# A nanobody against the archaeal UPF0235 protein GX369_00725

The starting design is a nanobody that sets CDR2 against a strand of its target, the archaeal UPF0235 protein GX369_00725, and CDR3 against a neighboring helix. All structures and binding changes are computational predictions, unconfirmed by measurement.

Target: MALSTVLRTVQGGTEIDIMVTPNAKEPSIGEVDEWRHRLAIKVRAVPSEGRANREVCKLLQDILGQKVEILRGALDRHKTIMVPLEEDEVREKLEEALAQRR

Starting nanobody: DVQLVESGGGLVQPGGSLRLSCAASGRTSSLSAMGWFRQAPGKEREFIGAIGGLFGTTYYALSEYGRFTISRDNSKNTLYLQMNSLRPEDTAVYYCAASEVFAVGAAEFYDYWGQGTLVTVSS

Here is the predicted structure of the unmutated complex.
């Protein structure tokens, strides 16, 4: 439900709109910010650094079982991630990850 | 299990152009990004730019904006660096790098490295 606002089907896969939260103890998936339509991703590093980008991509690759890329916002806390999976599959895997964190 | 081999380095006059190539072999399907770095004598290794393995999005260090272009030929597993308007301060060993997790920027995020190719810009 909430995840549908952060996912977008495009040619070749699915875009995921995220918001990076710094200074976490460990990288983790957070909740959907329904006002901003972004999925919160917690990382240890500052969002404008390459370290934050690697933490985001590693976390999402582990969750989705597929390589991901940052399409937009590499130097911004608001990023768009691209993955070559159908939107329903992405949603299911993200829902599973969110459920495991409860 | 991934090998990277750079080529195309050499001596070029100021203002000239040079295209570097990086041939990738082995388990190249595991790669999420490839990029170029350089290291001038007495300086730290410097990020030039990178390209995503799936969608081909390019990312450049701000200091190299406009003079260098990264491209990839997926049919040959080859990464290119086109360098234009070369200056003596561009003299360095140029390295190709690749990572299994998508990466932009710092060298510590890249899993595989080539041996480097020397570019000398001089009269």
């Amino acid at each position: 439900m909430a995840l549908s606002t952060v996912l977008r089907t495009v040619q070749g896969g699915t875009e995921i709109d995220i918001m990076v939260t710094p200074n976490a103890k460990e990288p983790s998936i957070g909740e959907v910010d329904e006002w901003r339509h972004r999925l919160a991703i917690k990382v240890r590093a500052v969002p404008s650094e390459g370290r934050a980008n690697r933490e985001v991509c590693k976390l999402l690759q582990d969750i989705l079982g597929q390589k991901v890329e940052i399409l937009r916002g590499a130097l911004d806390r608001h990023k768009t991630i691209m993955v070559p999976l159908e939107e329903d599959e992405v949603r299911e895997k993200l829902e599973e990850a969110l459920a495991q964190r409860r | 299990d991934v090998q990277l081999v750079e080529s195309g380095g050499g001596l070029v006059q100021p203002g000239g152009s040079l295209r570097l190539s990086c041939a990738a072999s082995g388990r190249t399907s595991s790669l999420s990004a490839m990029g170029w770095f350089r290291q001038a004598p007495g300086k730290e290794r410097e990020f030039i730019g990178a390209i995503g393995g799936l969608f081909g999005t390019t990312y450049y260090a701000l200091s190299e904006y406009g003079r260098f272009t990264i491209s990839r030929d997926n049919s040959k597993n080859t990464l290119y660096l086109q360098m234009n308007s070369l200056r003596p301060e561009d003299t360095a060993v140029y390295y190709c790098a690749a990572s299994e997790v998508f990466a932009v920027g710092a060298a510590e995020f890249y899993d595989y490295w080539g041996q480097g190719t020397l570019v000398t810009v001089s009269s």

Numbering is sequential along each chain rather than following an antibody scheme. In the nanobody's CDR2, the backbone of G53, L54 and F55 hydrogen-bonds to target E69. In CDR3, V101 and F109 rest on the helix around target R54, while CDR1 reaches target K67. Each variant is compared with the parent sequence, the best design so far, and all swaps are in the nanobody.

## S32Q and Y59K

S32 in CDR1 grazes target Q61, K67 and E69, while Y59 in CDR2 hydrogen-bonds to the backbone of target I70. Together, the swaps are predicted to impair binding severely. No reliable pose emerges to show which is responsible, and neither is kept.

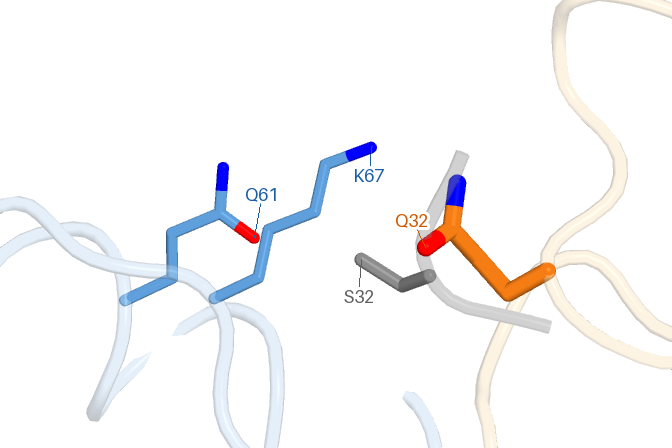
S32Q near target Q61 and K67, with the old side chain gray, the new one orange and target residues blue. Dashes in these pictures mark polar contacts in a single prediction; only those that persist from model to model count as bonds in the text.

## G53I, E100R and E108N

The backbone of G53 bonds to target E69. In CDR3, E100 skims target Q61 and K67, and E108 forms a salt bridge with target R51. This combination is predicted to impair binding and is dropped. Its pose is uncertain, but removing acidic side chains and adding arginine may suit this basic surface poorly.

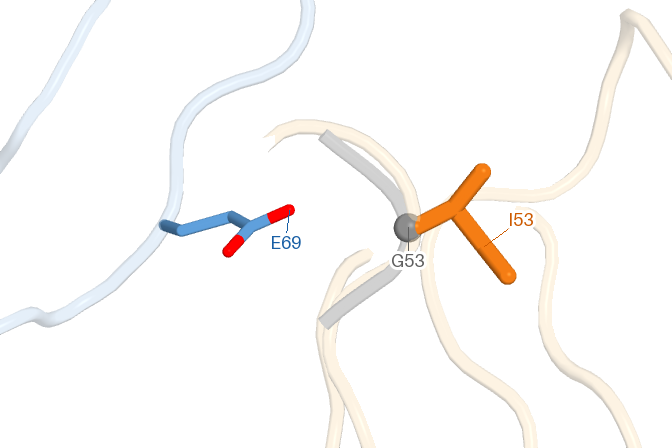
G53I beside target E69.

## F109L

F109 lies against target G50, R51 and R54, its backbone hydrogen-bonded to R54. Leucine is predicted to improve binding and enters the parent sequence. It keeps the same contacts, although nanobody L54 leaves target P84. The aromatic ring seems dispensable, but the contacts do not explain the gain.

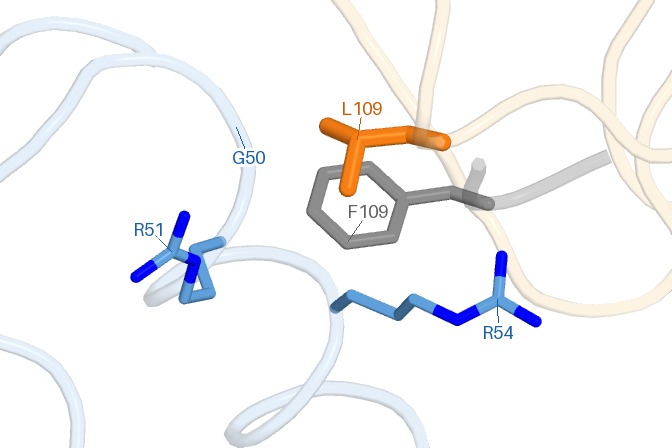
F109L with target G50, R51 and R54.

## G53A, A106R and L109Y

G53 now only brushes target E69, A106 in CDR3 has no steady partner, and L109 rests on the helix. These swaps are predicted to impair binding, so the parent sequence stands. A53 and Y109 gain hydrogen bonds to target E69 and R51, respectively. However, R106 brings positive charge near target R51, and nanobody D111 loses its salt bridge to target R54. These electrostatic costs may outweigh the new bonds.

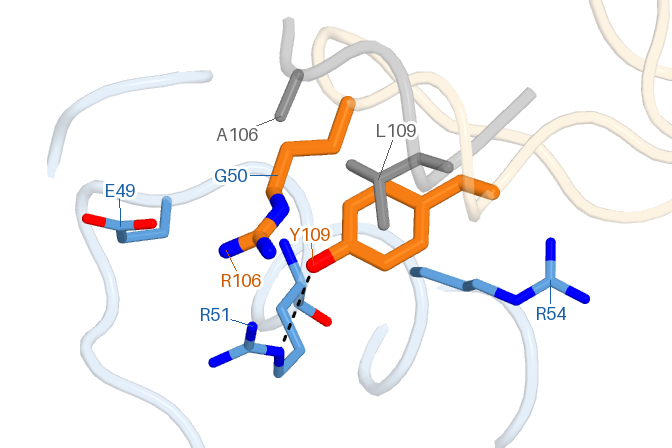
L109Y and A106R with target E49, G50, R51 and R54.

## G52R

G52 in CDR2 makes only glancing contact with target E69. Arginine is predicted to impair binding greatly, and glycine stays. The variant cannot be placed with confidence, possibly because a long side chain has no room against the strand.

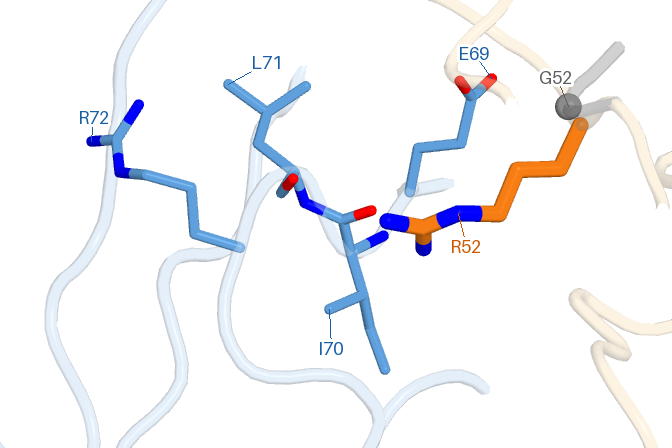
G52R laid onto the parent's pose, near target E69, I70, L71 and R72.

## L54I, T58K and L109D

L54 presses against target K67 and V68 and bonds through its backbone to E69. T58 in CDR2 has no steady contact, and L109 covers target G50, R51 and R54. The trio is predicted to improve binding and is carried forward.

I54 retains the K67 and E69 contacts, K58 stays free, D109 holds target R54, and nanobody A106 settles onto target G50. Aspartate plausibly complements the basic helix, although no swap can be credited individually.

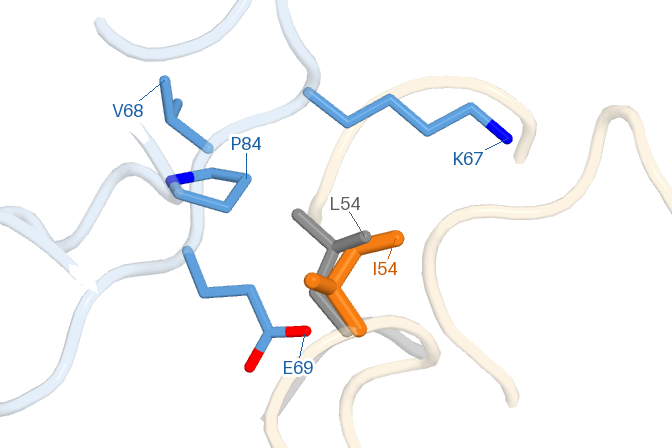
L54I with target K67, V68, E69 and P84.

## F55K and E100Y

F55 nestles against target E69, M82, V83 and P84, whereas E100 scarcely reaches target Q61. Predicted binding is sharply impaired, and both swaps are discarded. No dependable pose remains. Placing a charge on a largely nonpolar patch is a plausible cause, though E100Y may contribute.

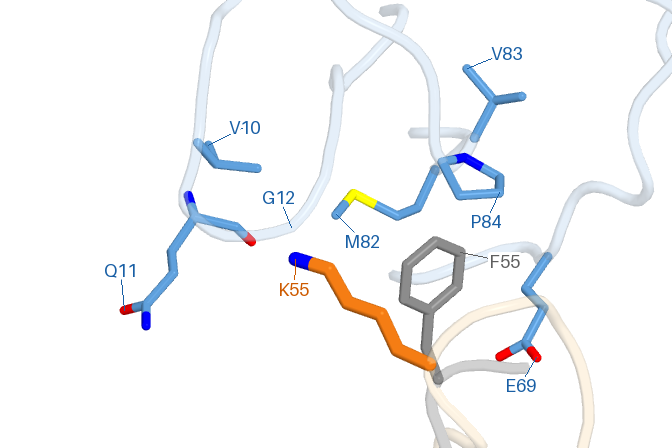
F55K laid onto the parent's pose, with target residues including E69, M82, V83 and P84.

## Y59N

Y59 hydrogen-bonds to the backbone of target I70 and L71 and leans on A74. Asparagine is predicted to leave binding about the same, and the parent sequence keeps tyrosine. N59 only grazes I70 and A74, suggesting that the tyrosine's contacts add little net benefit.

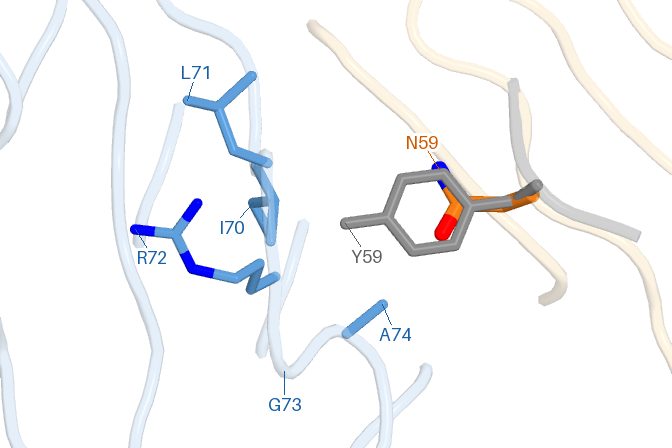
Y59N beside target I70 through A74.

## V101Q

V101 sits against R54, C57 and K58 of the target helix. Glutamine is predicted to impair binding and is not retained. Q101 keeps only the R54 contact, and the nanobody's hydrogen bonds to target K67 rearrange. Compact, nonpolar valine probably fits better against cysteine and the hydrocarbon stems of the basic residues.

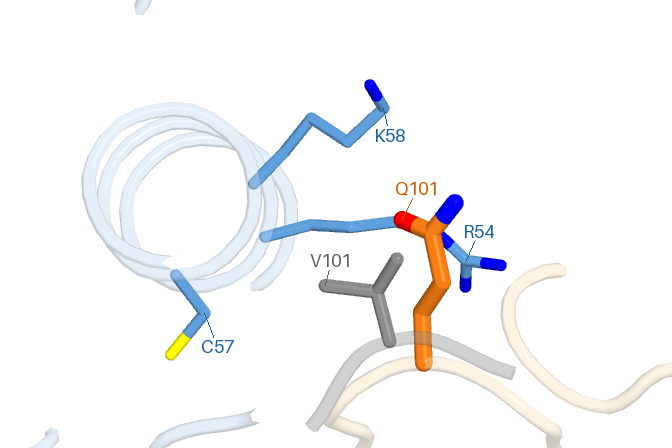
V101Q with target R54, C57 and K58.

## G53L

G53 meets target E69 through a backbone hydrogen bond. The swap is predicted to improve binding, and leucine joins the parent sequence. L53 makes the same bond, so the contacts offer no explanation. Replacing flexible glycine might steady the loop.

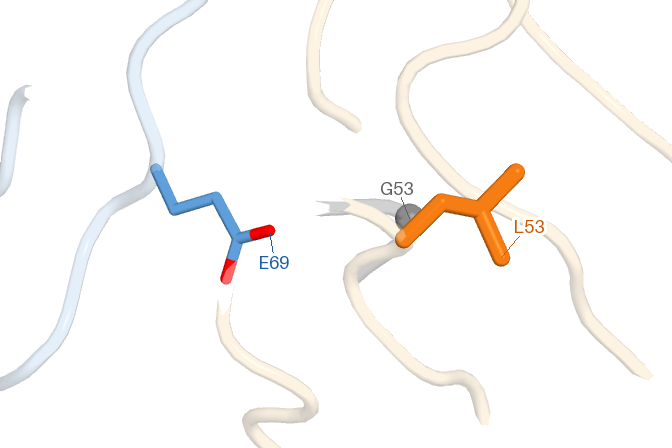
G53L beside target E69.

## S99I

S99 in CDR3 lightly touches target R54. Isoleucine is predicted to impair binding, leaving the parent sequence unchanged. I99 finds no steady partner, and nanobody T57 loses a hydrogen bond to target E69, which suggests an indirect effect on CDR2.

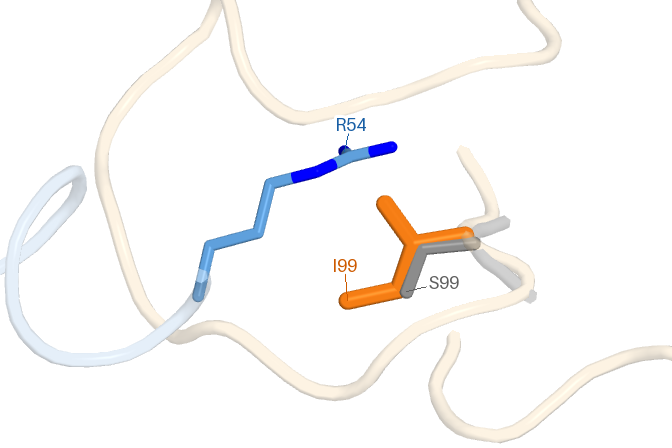
S99I near target R54.

## S99I and V104Y

The same swap near target R54 now accompanies one at V104, a CDR3 residue that skims target N53 and A74. The pair is predicted to improve binding, and both are kept.

Y104 reaches target L75, while I99 remains marginal. Backbone bonding to target E69 shifts from nanobody L53 to G56 and T57, and contacts from nanobody L31 to target K67 and nanobody V101 to target C57 lapse. Since S99I alone is unfavorable, the gain points to tyrosine, whose ring probably shields the nonpolar L75.

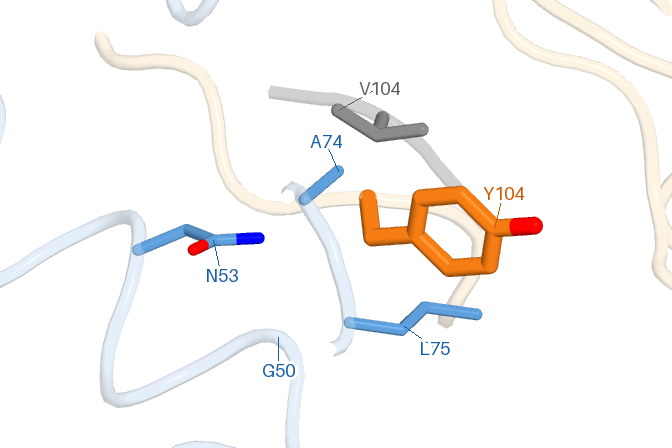
V104Y with target G50, N53, A74 and L75.

## S29Q and F102W

S29 in CDR1 brushes target K67, and F102 in CDR3 rests on target I70. This variant is predicted to impair binding severely and is set aside. Q29 remains peripheral, while W102 adds contacts with target N53 and C57. Nanobody G56 and T57 lose their backbone bonds to target E69, although L53 regains its own. The larger ring may push CDR2 out of position, but its effect is not isolated.

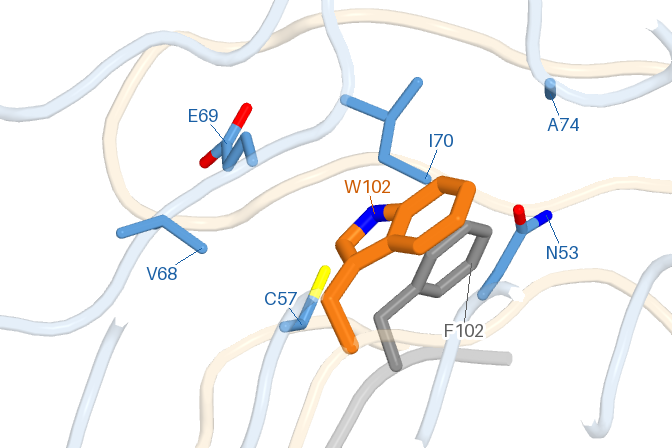
F102W with target residues including N53, C57, E69 and I70.

## I54N

I54 lies against target K67 and V68, with a backbone bond to E69. Predicted binding is impaired, so isoleucine stays. N54 preserves the bond but loses the packing, and new CDR1 bonds to target K67 apparently cannot compensate. A nonpolar side chain seems to matter here.

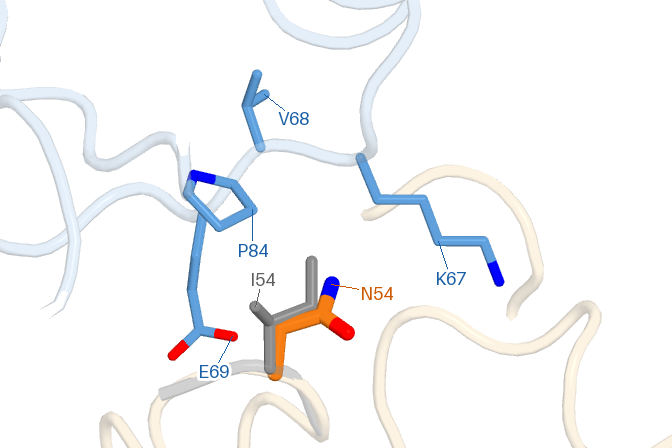
I54N with target K67, V68, E69 and P84.

## G56E and F102N

G56 in CDR2 bonds through its backbone to target E69, and F102 contacts target I70. The swaps are predicted to impair binding greatly, and neither is adopted. E56 loses the bond, and N102 contacts target C57 instead of I70. Repulsion between glutamates, loss of aromatic packing, or both could be responsible.

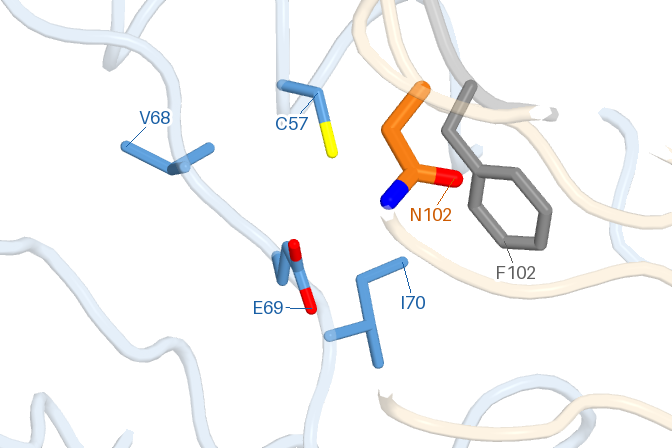
F102N with target C57, V68, E69 and I70.

## G52H

G52 still just grazes target E69. Histidine is predicted to impair binding severely and is rejected. As with arginine, no trustworthy pose results, suggesting that this position cannot accommodate bulk.

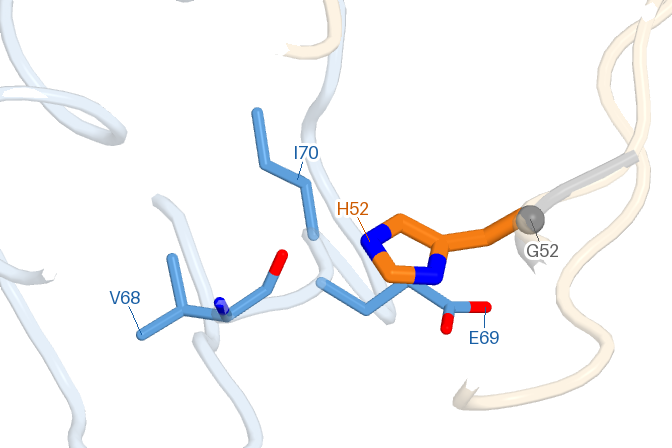
G52H laid onto the parent's pose, near target V68, E69 and I70.

## The final design

The best design carries G53L, L54I, T58K, S99I, V104Y and F109D. It is predicted to bind far better than the starting nanobody, and its confidently modelled interface includes a salt bridge from D109 to target R51.

Final nanobody: DVQLVESGGGLVQPGGSLRLSCAASGRTSSLSAMGWFRQAPGKEREFIGAIGLIFGTKYYALSEYGRFTISRDNSKNTLYLQMNSLRPEDTAVYYCAAIEVFAYGAAEDYDYWGQGTLVTVSS

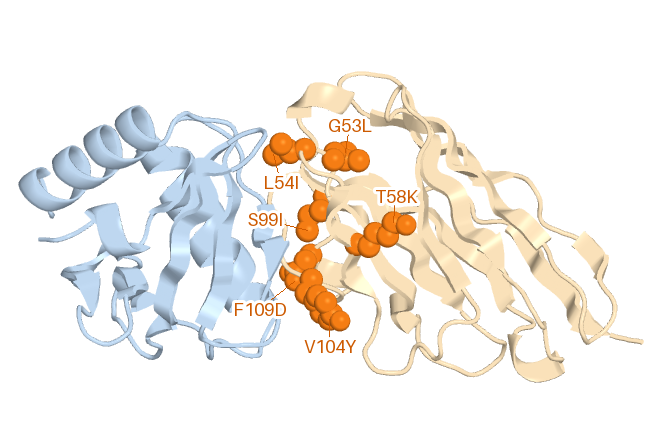
The final complex, with the target pale blue, the nanobody pale orange and side chains that differ from the start as orange spheres.

## What this target wants from a binder

Along the strand, the predictions favor a CDR2 whose backbone at positions 54 to 57 hydrogen-bonds to target E69. They prefer glycine at binder position 52, leucine over glycine at 53, and a branched nonpolar residue at 54 against target K67 and V68. Phenylalanine at 55 appears suited to target M82, V83 and P84.

In CDR3, they favor compact valine at 101 against the helix and tyrosine at 104 on target L75. With less certainty, since the evidence comes from combined swaps, they support phenylalanine at 102 on target I70 and an acidic residue at 109 facing target R51 and R54.

The predictions argue against bulk at binder position 52 and polar amides at 54 or 101. More tentatively, they discourage charge at 55 or 56, resizing the side chain at 102, and positive charge beside the target's basic helix.